Biochemist: The target is 12919_t:CDS:1 from Gigasporaceae: MSYEWQAPKEGEVRSPCPALNAMANHGYLPRDGKGITPKQLFEALQKTFNEDTLLAMFQVAGCFTLYGKWFAGKISLEDLHKHGNLEHDVSLCHVDSALGENWVVKKDLVDQLIANAIDGKIKSESLINTFRARYLDSKKNNPDFTFGRFQVQLASGEYSLFLNIIGANTNKEVDTRIAEMFFHEERLADEWTRPDSSVSLPTILGTNNEISKIMNEEIKKLTS

The starting nanobody, numbered sequentially along its chain, is: QVQLQESGGGLVQAGGSLRLSCAASGRTFGIFLMGWFRQAPGTEREFVAAIDVFFGITYYADSVKGRFTISIDKAKNTVYLQMNSLKPEDTAVYYCAAMSPTGGDARFNYWGQGTQVTVSS

Structural biologist: All the structures and binding effects we discuss are predicted by computer rather than measured in a laboratory.

Biochemist: What does M to Y at position 99 of the binder do?

Structural biologist: This CDR3 methionine rests against target W70. The mutation is predicted to diminish binding sharply, and no reliable bound arrangement emerges. With the rest of the loop as it stands, a rigid ring may be harder to accommodate than flexible methionine. The starting design remains the current lead.

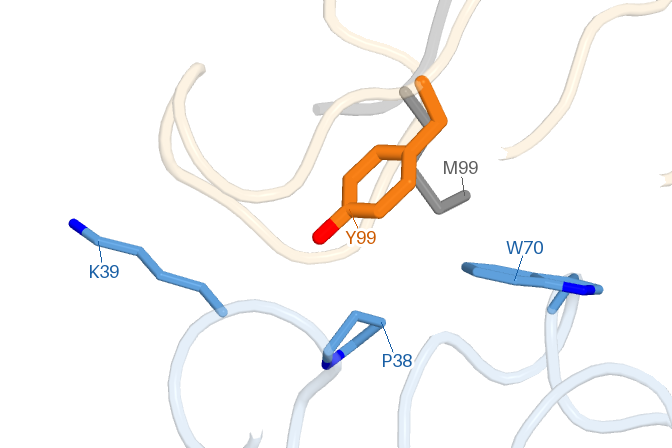
M to Y at position 99, with the old side chain gray, the new one orange, and target P38, K39 and W70 blue. Dashes in these pictures mark polar contacts in a single prediction; only those that persist from model to model count as bonds in the text.

Biochemist: And A to G at position 106?

Structural biologist: This CDR3 alanine has no consistent target contact. Predicted binding is essentially unchanged, so the mutation is dropped. Glycine only grazes target P38, W70 and G73, apparently adding little in this setting.

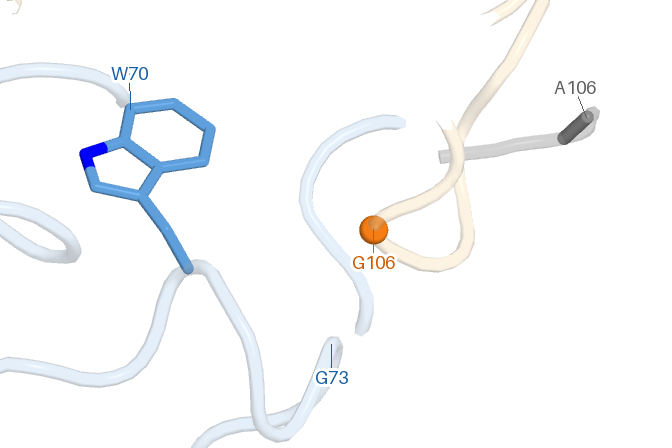
A to G at position 106 near target W70 and G73, with the old binder overlaid on the new pose.

Biochemist: What about F to L at position 32 with I to L at position 57?

Structural biologist: Binder F32, in CDR1, touches target M57, V60, A61 and W70, while binder I57, in CDR2, meets target T65. Predicted binding holds about level, and neither mutation is kept. The leucines preserve those contacts except A61, and CDR3 picks up target P38 and F42. Both replacements remain hydrophobic, which may explain the tolerance.

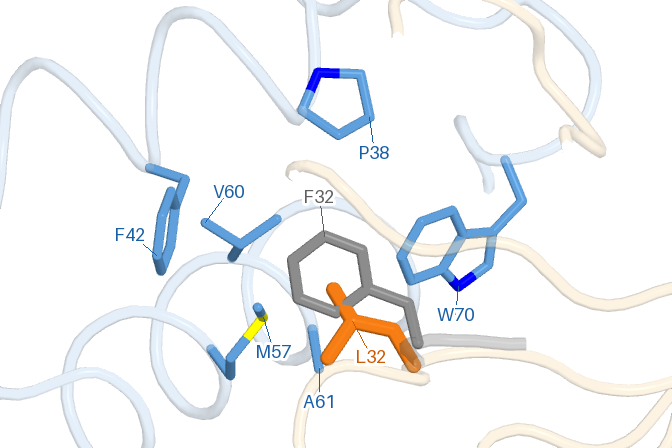
F to L at position 32 among target M57, V60, A61 and W70.

Biochemist: How does D to G at position 105 fare?

Structural biologist: This CDR3 aspartate forms a salt bridge with target K39. Replacing it is predicted to diminish binding greatly, and the mutant cannot be placed with confidence. Glycine removes the charge and may also loosen the loop.

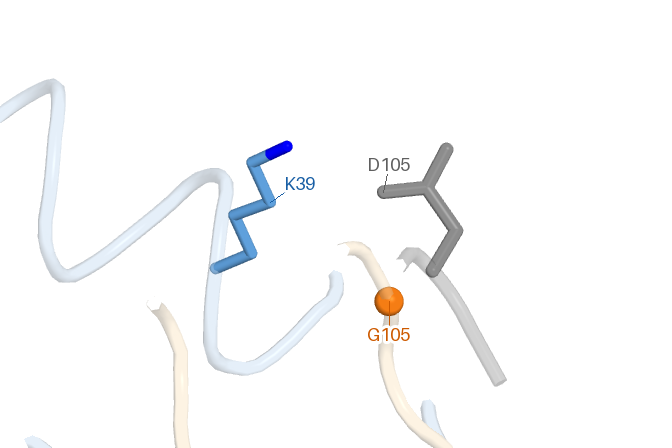
D to G at position 105 beside target K39.

Biochemist: And R to E at position 107?

Structural biologist: This CDR3 arginine hydrogen-bonds to the backbone of target F71 and lies against F71 and G73. Glutamate is predicted to diminish binding severely, leaving the complex uncertain. It is shorter and oppositely charged, and probably cannot replace arginine as a hydrogen-bond donor.

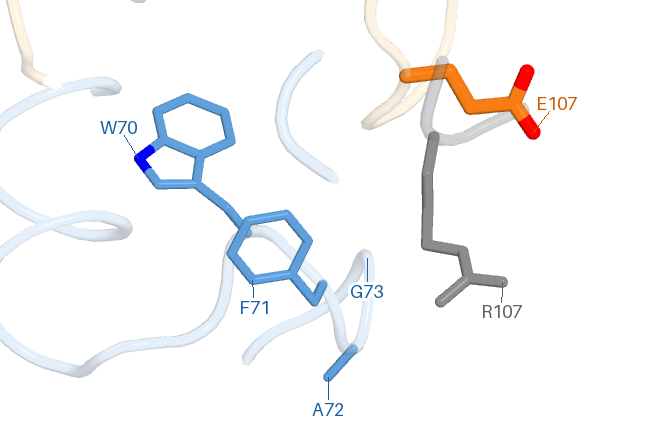
R to E at position 107 beside target W70, F71, A72 and G73.

Biochemist: What happens with F to W at position 55 plus M to A at position 99?

Structural biologist: Binder F55, in CDR2, covers F58, A61 and G62 on a target helix, and binder M99 touches target W70. Together the mutations are predicted to diminish binding heavily, with no dependable pose. Tryptophan may crowd the helix, or alanine may leave a gap; their effects cannot be separated.

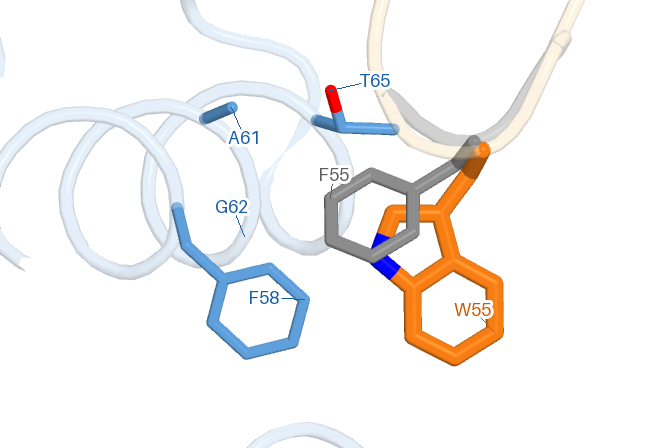
F to W at position 55, overlaid on the earlier pose, with target F58, A61, G62 and T65.

Biochemist: What about L to G at position 33?

Structural biologist: This CDR1 leucine sits against target W70. The mutation is predicted to diminish binding drastically. No trustworthy pose results, but losing the side chain plausibly strips hydrophobic support from that tryptophan.

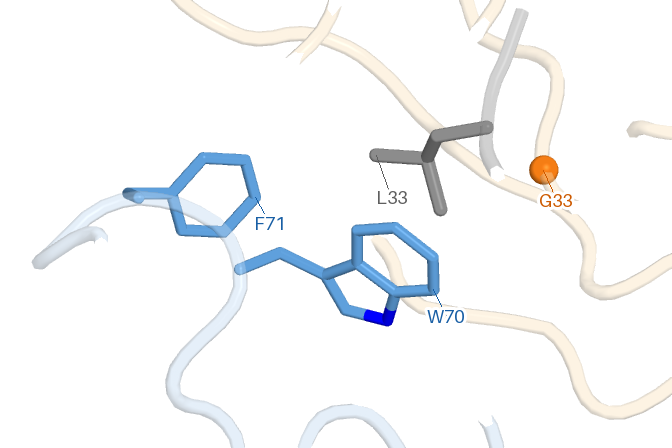
L to G at position 33 near target W70 and F71.

Biochemist: And F to P at position 54?

Structural biologist: This CDR2 ring contacts target L54, M57, F58 and A61. Proline is predicted to diminish binding steeply, and the binder's placement is unresolved. It offers less hydrophobic surface and may distort the loop. The starting design is still the current lead.

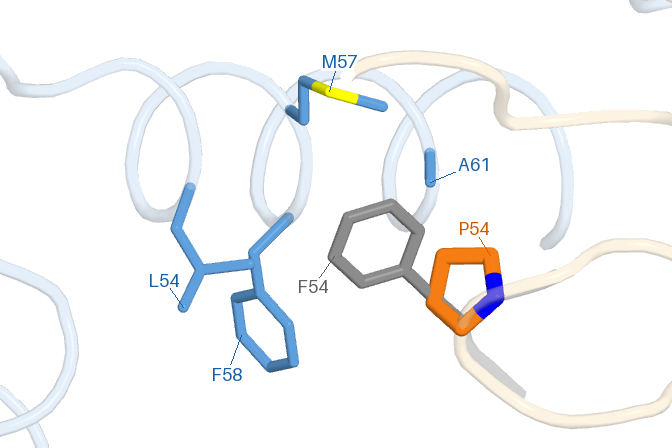
F to P at position 54, overlaid on the earlier pose, with target L54, M57, F58 and A61.

Biochemist: How about M to Y at position 99 with P to V at position 101?

Structural biologist: In CDR3, the methionine touches target W70 and the proline target F42. The pair is predicted to boost binding greatly, making this mutant the current lead. Tyrosine spans target P38 and W70, and valine reaches target K39 and F42, although binder Y59 loses contact with W70. The tyrosine alone fares badly, so valine makes the difference in this pairing, perhaps by freeing the backbone to seat the ring.

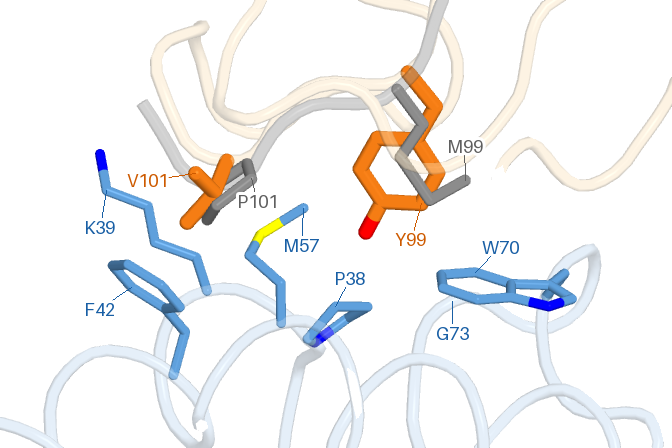
M to Y at position 99 and P to V at position 101, with target P38, K39, F42 and W70.

Biochemist: From there, what do F to L at position 29 and Y to M at position 59 do?

Structural biologist: Binder F29, in CDR1, touches target T53, and binder Y59, in CDR2, touches target F71. This combination is predicted to diminish binding and is dropped. Leucine keeps T53 and methionine meets target W70 and F71. Binder D105 regains its salt bridge, but binder V101 loses target K39 and binder F108 loses F71. These mixed shifts give no clear explanation.

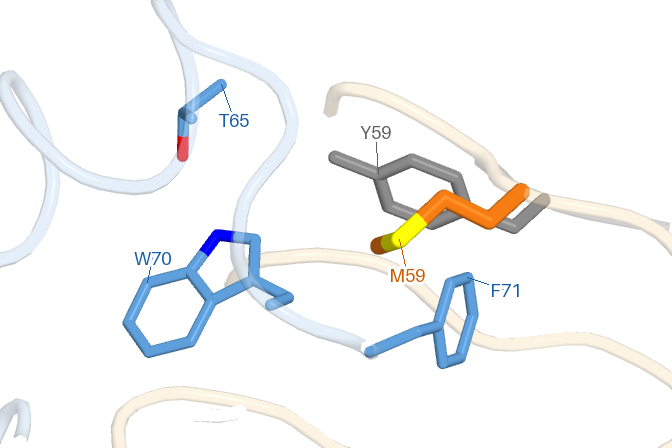
Y to M at position 59 near target T65, W70 and F71.

Biochemist: And F to K at position 32 with L to K at position 33?

Structural biologist: Both original residues touch target W70, and the phenylalanine also covers target M57, V60 and A61. The lysines are predicted to diminish binding severely, with no convincing complex. Burying two charges against this nonpolar patch is probably costly.

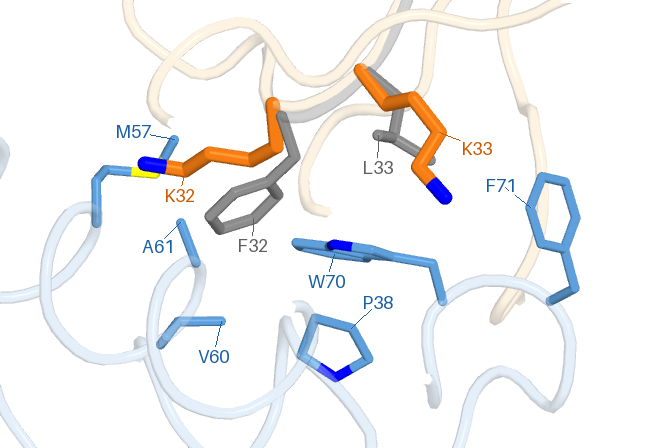
F to K at position 32 and L to K at position 33, overlaid on the earlier pose, with target M57, V60, A61 and W70.

Biochemist: What does A to G at position 106 do in the current lead?

Structural biologist: The alanine still has no lasting target contact. Here the mutation is predicted to boost binding, and it is carried forward. Glycine merely brushes target P38, W70 and G73, and binder F108 loses target F71, so contacts don't explain the gain. Extra backbone freedom may suit the altered CDR3.

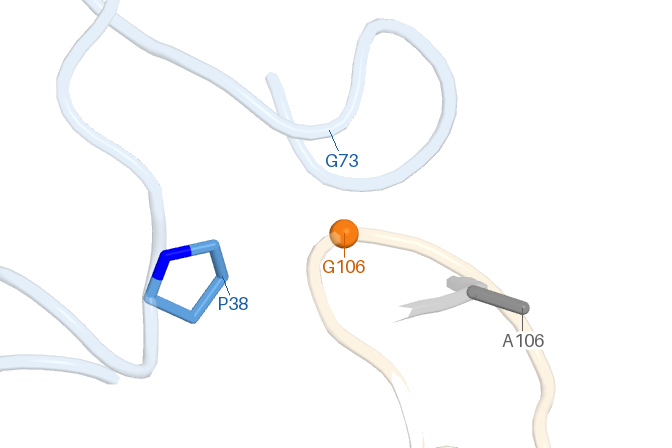
A to G at position 106 near target P38 and G73, with the old binder overlaid on the new pose.

Biochemist: What about Y to T at position 99 plus D to K at position 105?

Structural biologist: The tyrosine lies against target P38 and W70 and hydrogen-bonds to the W70 backbone, while the aspartate now hydrogen-bonds to target T37. Changing both is predicted to diminish binding sharply. Threonine keeps only the packing against W70, and lysine finds no stable partner. Lost hydrogen bonds and repulsion from target K39 could both contribute.

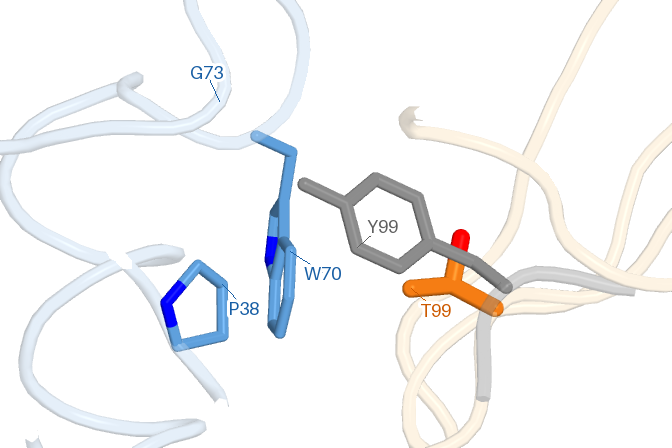
Y to T at position 99 beside target P38, W70 and G73.

Biochemist: And F to V at position 55?

Structural biologist: The ring now covers target F58, A61, G62 and T65. Valine is predicted to diminish binding greatly. It makes no persistent contact, probably because it is too short to reach the helix where alanine and glycine leave room for a ring.

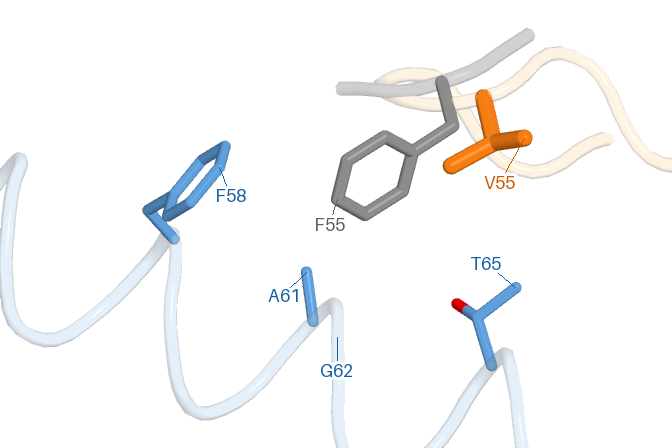
F to V at position 55 with target F58, A61, G62 and T65.

Biochemist: How do F to L at position 29 and G to L at position 30 fare?

Structural biologist: Both CDR1 residues skim target M57, and the phenylalanine also grazes target T53. The mutations are predicted to boost binding, and both join the current lead. Binder L29 settles against target T53 and L54, while binder L30 only brushes T53 and M57. Binder F32 gains target P38, and binder F54 gives up target L54. CDR1 may fit the helix more snugly, but neither leucine can take sole credit.

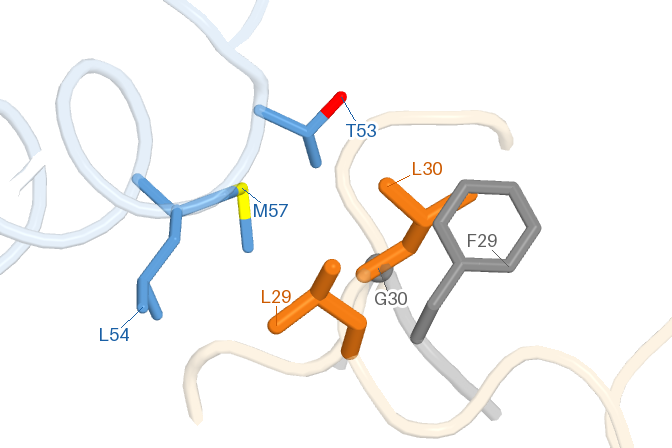
F to L at position 29 and G to L at position 30, with target T53, L54 and M57.

Biochemist: And V to Y at position 101 with R to L at position 107?

Structural biologist: The valine touches target K39, F42 and M57; the arginine lies against target F71 and G73, bonding to the F71 backbone. This pair is predicted to diminish binding heavily and is dropped. Tyrosine gains a hydrogen bond to target E43 but loses M57. Leucine meets target W70 and F71 without the backbone bond. That loss may outweigh the gains, though either mutation could be responsible.

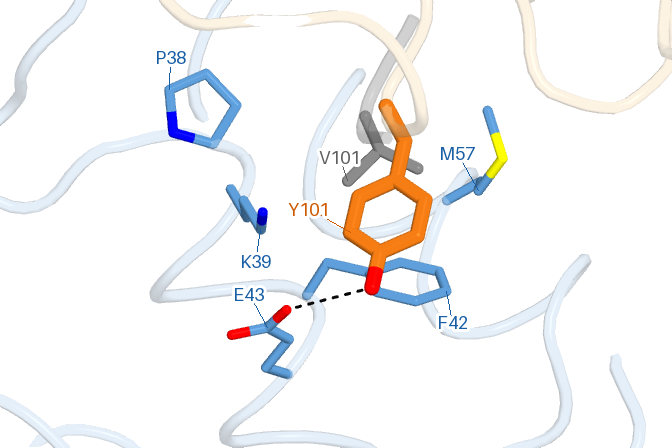
V to Y at position 101 among target K39, F42, E43 and M57.

Biochemist: Which design comes out best overall?

Structural biologist: The one combining F to L at position 29, G to L at position 30, M to Y at position 99, P to V at position 101 and A to G at position 106. Together these are predicted to boost binding greatly over the start, with a confidently modelled interface. Its sequence is: QVQLQESGGGLVQAGGSLRLSCAASGRTLLIFLMGWFRQAPGTEREFVAAIDVFFGITYYADSVKGRFTISIDKAKNTVYLQMNSLKPEDTAVYYCAAYSVTGGDGRFNYWGQGTQVTVSS

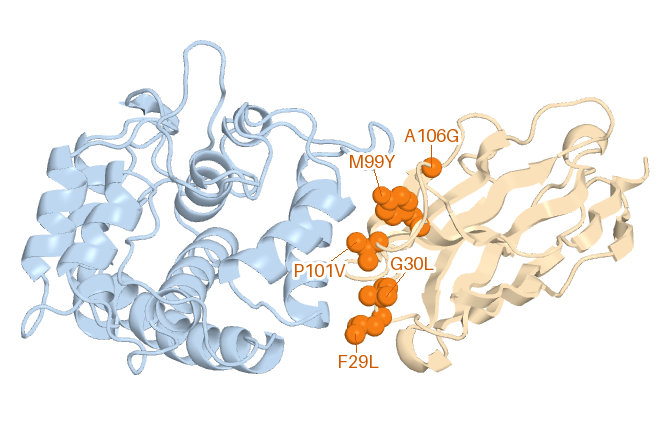
The final complex, with the target pale blue, the binder pale orange and side chains that differ from the start as orange spheres.

Biochemist: So what does this target want from a binder?

Structural biologist: The predictions favor hydrophobic cover for the target's helical surface from T53 to T65 and its loop residues W70 and F71. On the binder, that means phenylalanines at 54 and 55, sizeable nonpolar residues at 32 and 33, and the leucine pair at 29 and 30. In CDR3, they favor Y99 together with V101 against target P38, K39, F42 and W70, and glycine at 106 once that pair is present. They also favor keeping binder R107 for its backbone hydrogen bond, and D105, although its partner varies. Avoid lysines against the hydrophobic patch, small replacements at 33, 54 or 55, and charge reversal in CDR3. Judge that loop's mutations in combination, because their predicted effects can depend on their neighbors.